# Side-chain recognition between a minibinder and a DUF6950 protein

The target was a DUF6950 domain-containing protein.

Target sequence: MKNLDWQDKLLEQVVLREKVKFEWGKHDCCLFAADVVMAMTGVDYASEFRGKYSTEIGAKRLLAKANEDGLTGVLDGKFAQVDLPYVQRGDLVMVQTDAGPALGIYWSGQSVWLQGLEGVQLFINIKERILKAWRV

Starting minibinder: MSEEERKLAERALKKLKEIIKERPKEFEELVRKYEEGESFIFPKLKVGDTAIWVLEDGEGKPYVLMITDGKVKFFDFRYDPKTKELSLL

Predicted structure:
């Protein structure tokens, strides 16, 4: 599933996006996580959504059309779910934030790489905020 | 660990110690923010091509993540907050 240099590929995406501002349809949490997953595995779970929305509402409509369970259902169809105690570096995680659920890539301890407003950042104290995880 | 990988990690550790020696209050601030545990965004110390975080590992122990040498190399170091010592994992 993951290629031999997947950790380097993950960090390349993180570094490239350090100052890339959040923008629905271009640089949002779903597309950041998709770019990382594609770099690590060659699988692009977002291929059918790229370039087809520019707002949060547009994203929600596309996801609902693709799967009645939304983004969770799309991911369940592509990747095996991971029980939360067994989450590990490189897992795709859904995290509850103050702005709602967001996708990120688990790093270690209680930390996750997430697309923030001003760039990709490492967030802490998120273990109790992890809603669901997938092994990519 | 290969001998090459060990030598790279030792050079990175030496570089990390030099950065901390030059900016001890900034590193102490990273440790303090890690210990507070309330930050939503992990603060980092960035010097040149190097970024440093103080994080916890899967067992709840503190360690230092260092990304250096133009972005594609990272290193994890054990950090002992009582002695302020850094070592290879």
């Amino acid at each position: 599933m993951k290629n031999l240099d997947w950790q380097d590929k993950l960090l390349e995406q993180v570094v490239l996006r350090e100052k890339v501002k959040f923008e629905w349809g271009k640089h949002d949490c779903c597309l950041f996580a998709a770019d990382v997953v594609m770099a690590m595995t060659g699988v692009d779970y977002a291929s059918e959504f790229r370039g087809k929305y520019s707002t949060e509402i547009g994203a929600k409509r596309l996801l609902a059309k693709a799967n009645e369970d939304g983004l969770t259902g799309v991911l369940d169809g592509k990747f095996a779910q991971v029980d939360l105690p067994y989450v590990q570096r490189g897992d795709l995680v859904m995290v509850q934030t103050d702005a709602g659920p967001a996708l990120g890539i688990y790093w270690s301890g209680q930390s996750v790489w997430l697309q923030g407003l001003e760039g990709v950042q490492l967030f802490i104290n998120i273990k109790e905020r992890i809603l669901k995880a997938w092994r990519v | 660990m290969s001998e090459e990988e060990r030598k790279l990690a030792e050079r990175a550790l030496k570089k990390l110690k030099e950065i901390i020696k030059e900016r001890p209050k900034e590193f102490e601030e990273l440790v303090r923010k890690y210990e507070e545990g309330e930050s939503f965004i992990f603060p980092k110390l960035k010097v040149g091509d190097t970024a440093i975080w103080v994080l916890e590992d899967g067992e709840g122990k503190p360690y230092v993540l260092m990304i250096t040498d133009g972005k594609v190399k990272f290193f994890d170091f054990r950090y002992d907050p009582k002695t302020k010592e850094l070592s290879l994992l």

All complexes were modeled, so the structures and binding outcomes are predictions rather than measurements.

## The binder's edge loop and flanking contacts

The binder mutations Ile41→Tyr/Val72→Asp were strongly disfavored by the calculation relative to the starting design, which served as the baseline. Both residues lay in loops, Ile41 against target Gln121 and Phe123, and Val72 against target Glu12. The variant could not be placed reliably on the target. Tyrosine may have been too bulky, or aspartate repelled by Glu12, but neither was tested alone.

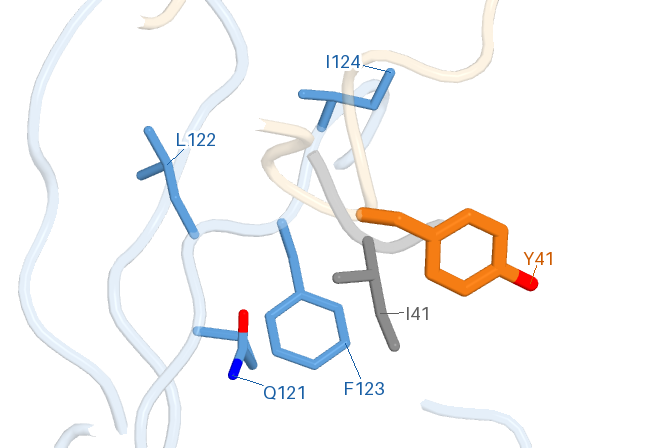
Ile41→Tyr, overlaid on the baseline pose near target Gln121 and Phe123, with the old side chain gray, the new one orange and target residues blue. Throughout, dashed lines are the polar contacts of just the one model drawn; only those that persist from model to model count as bonds in the text.

Ser39→Arg had an essentially neutral predicted effect and was not retained. This loop serine had only grazed target Ile124, whereas arginine reached target Asn125 and Arg129. The nearby like charge of Arg129, and lost contacts at binder positions 40 and 41, may have offset that gain.

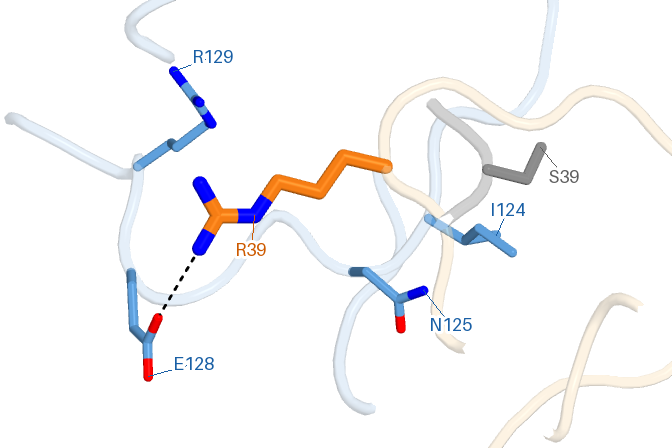
Ser39→Arg beside target Ile124, Asn125 and Arg129.

Phe40→Met was neither favored nor disfavored, and the baseline stood. Methionine preserved the backbone hydrogen bond to target Ile124 and the packing against Phe123, giving up contact with Arg129 at no apparent cost.

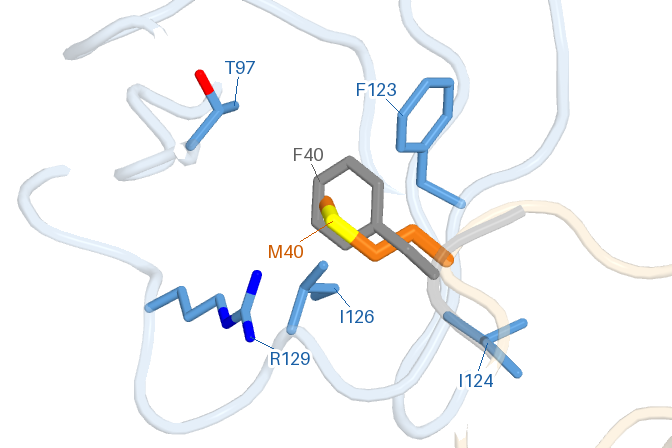
Phe40→Met with target Phe123, Ile124 and Arg129.

For Lys46→Ile, in the binder's first strand, the predicted effect was negative. Lysine had formed a salt bridge with target Glu18, which an uncharged side chain cannot supply. That loss was a plausible cause, although the variant's binding geometry remained uncertain.

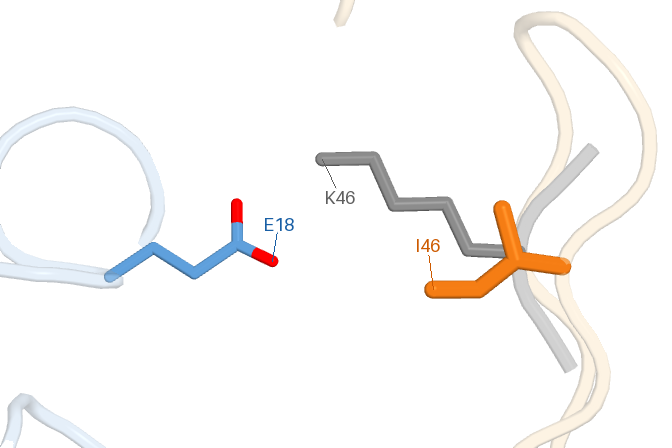
Lys46→Ile opposite target Glu18.

## The third strand and the edge loop

The calculation strongly disfavored Ser39→Ala/Leu65→Val. Binder Ser39 had been marginal to the interface, while Leu65, in the third strand, had rested against target Trp107. No dependable arrangement emerged for the variant. Shortening the leucine seemed the likelier cause, but the pair alone could not establish this.

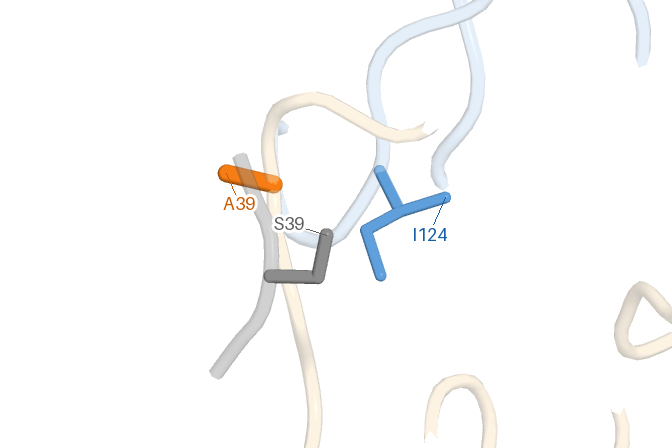
Ser39→Ala, overlaid on the baseline pose near target Ile124.

Leu65→Ala, made alone, also had a large negative predicted effect. The complex was again poorly defined. A methyl group probably could not reach target Trp107 as leucine had, which supported the idea that valine had also been too short.

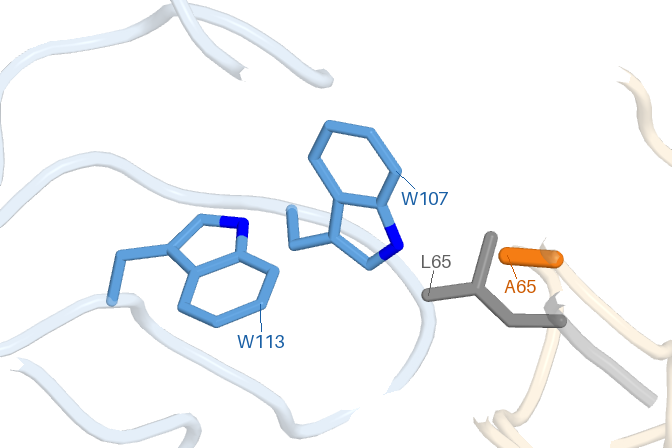
Leu65→Ala facing target Trp107 and Trp113.

Phe40→Gln left the prediction about the same and was set aside. Glutamine only brushed target Asp98 and Ile124, losing the packing against Phe123 and Arg129 and the backbone bond to Ile124. Together with the methionine variant, this suggested that binder position 40 did not require an aromatic ring.

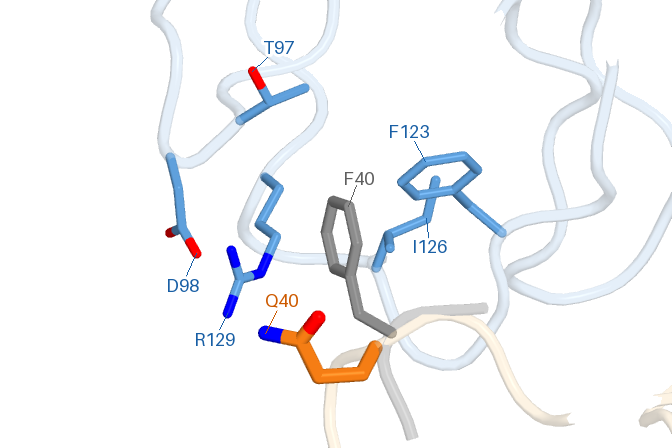
Phe40→Gln near target Asp98, Phe123 and Arg129.

The calculation was likewise indifferent to Glu38→Thr, so the starting design remained the baseline. Both side chains made only glancing contact with target Asn125, consistent with a peripheral loop position.

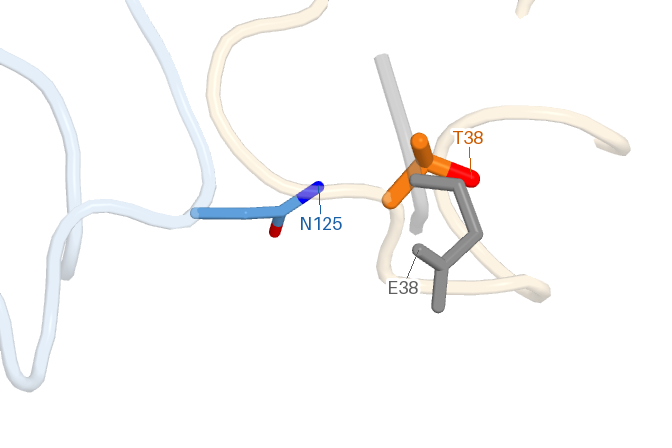
Glu38→Thr beside target Asn125.

## The loop after the second strand

Gly58→Asp was favored by the calculation and entered the baseline. Glycine had scarcely met target Gly109, but aspartate formed hydrogen bonds with target Tyr106 and the Gly109 backbone. A carboxylate is a good acceptor for hydroxyl and amide donors, and it probably anchored this binder loop.

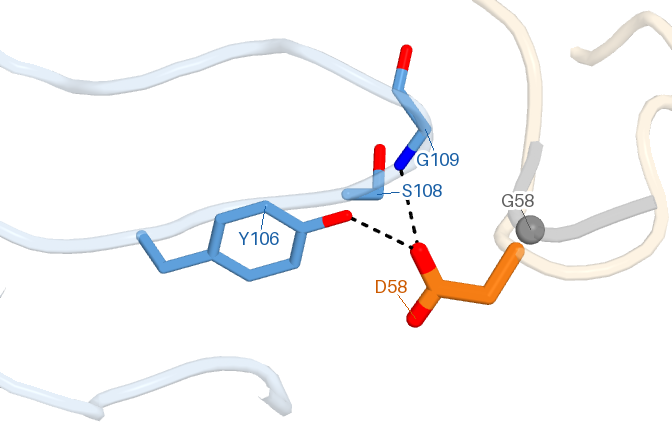
Gly58→Asp with target Tyr106, Ser108 and Gly109.

The predicted effect of Glu56→Arg/Asp58→Gly was strongly negative. In the baseline, binder Glu56 had made hydrogen bonds involving the backbone with target Ser108 and Gly109, and Asp58 had engaged Tyr106 and Gly109. The variant lacked a trustworthy pose. It removed the carboxylate anchor and reversed a nearby charge, and either change could have contributed.

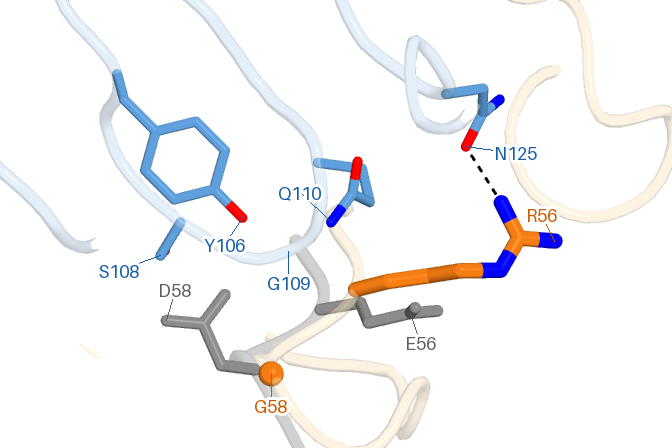
Glu56→Arg/Asp58→Gly near target Tyr106, Ser108, Gly109 and Gln110.

## Backbone pairing along the edge loop

Phe40→Met/Phe42→Ser had a positive predicted effect, and both mutations were carried forward. Like the phenylalanines in the baseline, Met40 paired its backbone with target Ile124 and lay against Arg129, while Ser42 paired with target Leu122 and touched Leu122 and Ile124. Elsewhere, binder Ile67 gained contact with target Val15. These nearly unchanged contacts did not clearly explain the gain. Met40 had been neutral on an earlier baseline, but Ser42 was never tested alone.

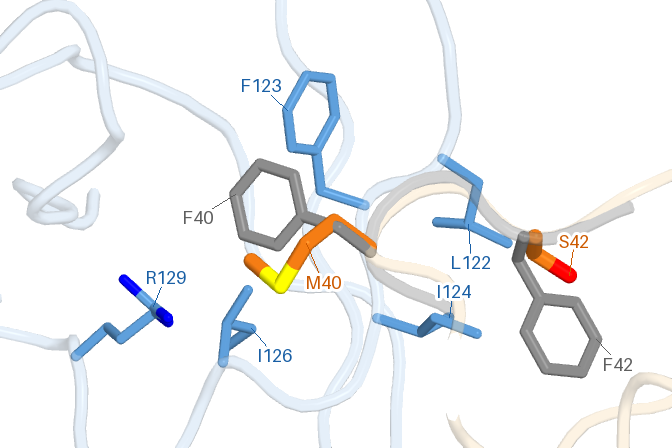
Phe40→Met/Phe42→Ser along target Leu122, Phe123, Ile124 and Arg129.

## The sheet facing target Trp107 to Gly109

Tyr63→Arg, in the binder's third strand, was disfavored by the calculation. Tyrosine had hydrogen-bonded to target Trp107 and Ser108 and leaned on Ser108, whereas arginine found no lasting partner. The salt bridge from binder Asp76 to target Arg89 also disappeared. The rigid ring may have positioned its polar group in a way the flexible arginine could not.

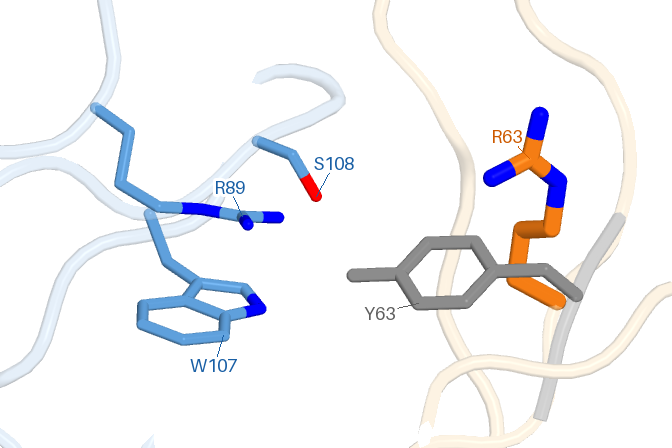
Tyr63→Arg near target Arg89, Trp107 and Ser108.

With Asp57→Ile, in the second strand, the predicted effect was large and negative. Aspartate had hardly touched target Ser108 and Gly109, and isoleucine actually added a backbone hydrogen bond to Gly109. However, binder Leu55, Glu56 and Asp58 lost their respective interactions with target Leu122, Ser108 and Tyr106. Asp57 may therefore have helped to hold its neighbors in position.

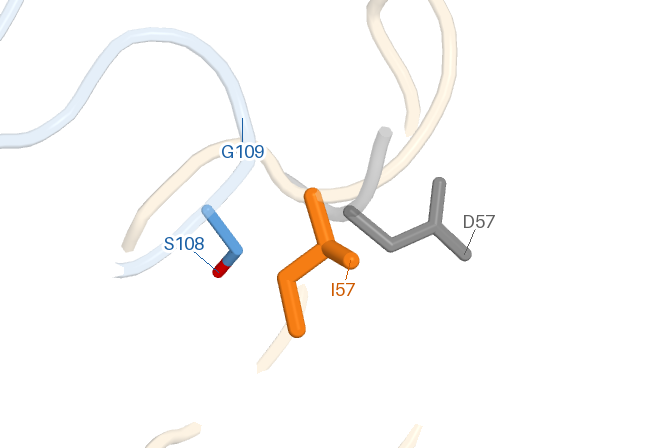
Asp57→Ile beside target Ser108 and Gly109.

Leu65→Tyr was heavily disfavored in the calculation. Tyrosine still met target Trp107, but binder Tyr63 lost its hydrogen bond to Trp107 and its packing against Ser108, and binder Glu56 lost its bond to Ser108. The larger ring probably disturbed the surrounding fit. With the smaller replacements also disfavored, the site appeared matched to the size of leucine.

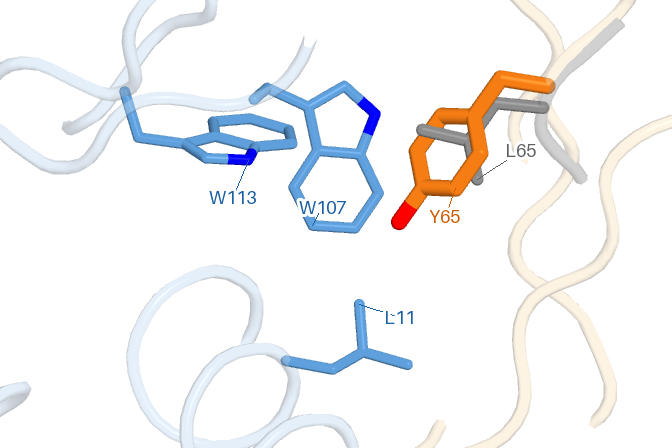
Leu65→Tyr among target Leu11, Trp107 and Trp113.

## The loops adjoining the sheet

The reversion Asp58→Gly gave a negative predicted effect, so aspartate stayed. Glycine forfeited the hydrogen bonds to target Tyr106 and Gly109, and binder Glu56 traded its bond with target Ser108 for one with Gln110. The penalty was smaller than for Glu56→Arg/Asp58→Gly, suggesting that Arg56 had carried its own cost, although the baselines differed.

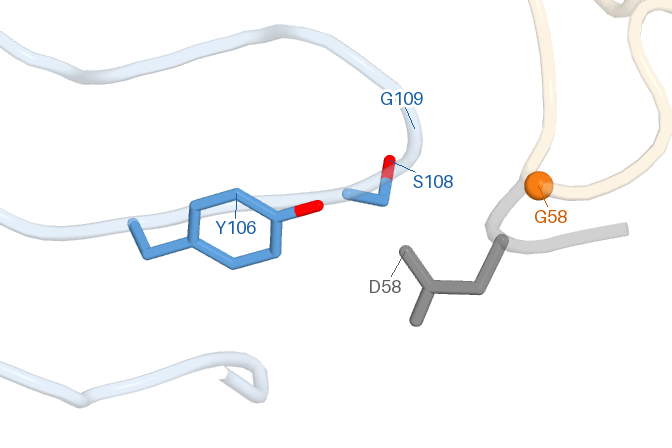
Asp58→Gly with target Tyr106, Ser108 and Gly109.

The calculation favored Asp69→Lys, which joined the baseline. The loop aspartate had made no persistent contact, whereas lysine lay against target Val15 and formed a salt bridge with Glu18. Its hydrocarbon stem and charged tip seemed suited to these adjacent nonpolar and acidic residues. Binder Ile67 meanwhile exchanged contact with target Val15 for Trp113.

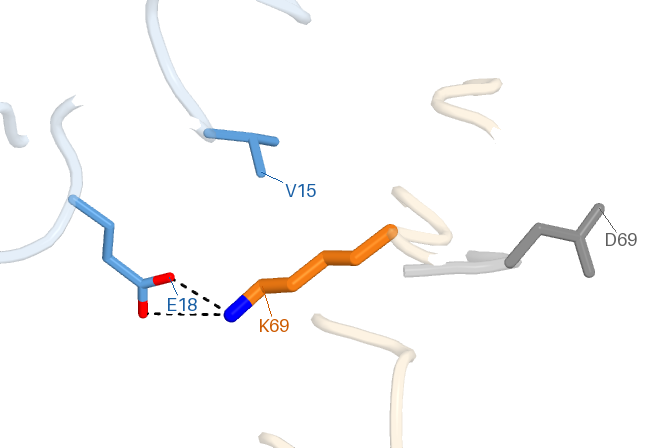
Asp69→Lys near target Val15 and Glu18, with the earlier binder overlaid on the variant's pose.

## The second strand against target Trp113

Trp53→Tyr had a positive predicted effect and was retained. Tyrosine packed against target Trp113 and Leu122 just as tryptophan had, while binder Glu56 lost a contact with target Gln110. The smaller ring may have fitted more comfortably, but the contacts did not reveal the cause.

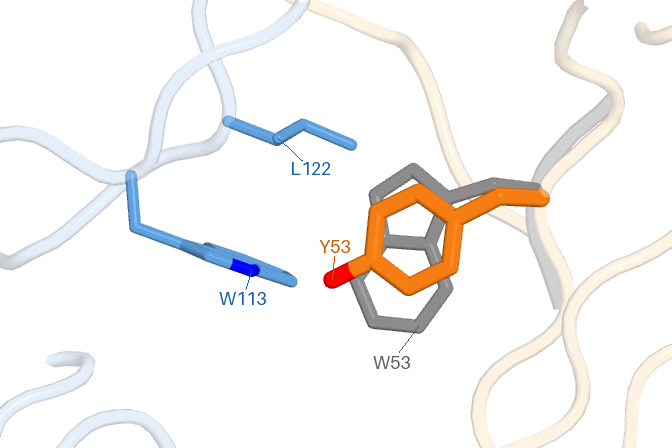
Trp53→Tyr against target Trp113 and Leu122.

## The interface as a whole

The best design combined Phe40→Met/Phe42→Ser/Trp53→Tyr/Gly58→Asp/Asp69→Lys and was strongly favored by the calculation over the start.

Final sequence: MSEEERKLAERALKKLKEIIKERPKEFEELVRKYEEGESMISPKLKVGDTAIYVLEDDEGKPYVLMITKGKVKFFDFRYDPKTKELSLL

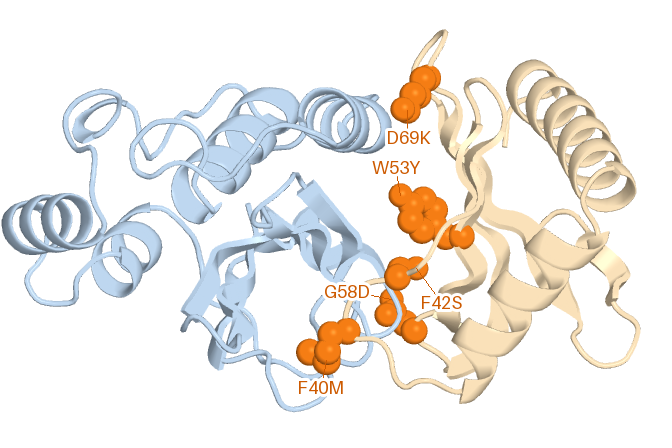
The final complex, with the target pale blue, the binder pale orange and side chains that differ from the start shown as orange spheres.

The predictions favored a closely fitted hydrophobic face, with binder Leu65 against target Trp107 and Tyr53 against target Trp113 and Leu122. Binder Leu55, Ile67 and Phe74 extended this face but were not varied. Around it, the preferred polar groups had specific partners on the target: Tyr63 bonded to Trp107 and Ser108, Asp58 to Tyr106 and Gly109, and Lys46 and Lys69 paired with Glu18.

Along target Leu122 to Ile124, the binder's edge loop paired through its backbone and needed no aromatic ring at position 40 or 42. Positions 38 to 40 tolerated each single mutation tried. The predictions argued against shrinking or enlarging Leu65, putting isoleucine at 46 or 57, arginine at 63 or glycine at 58, and introducing the pairs Ile41→Tyr/Val72→Asp or Glu56→Arg/Asp58→Gly.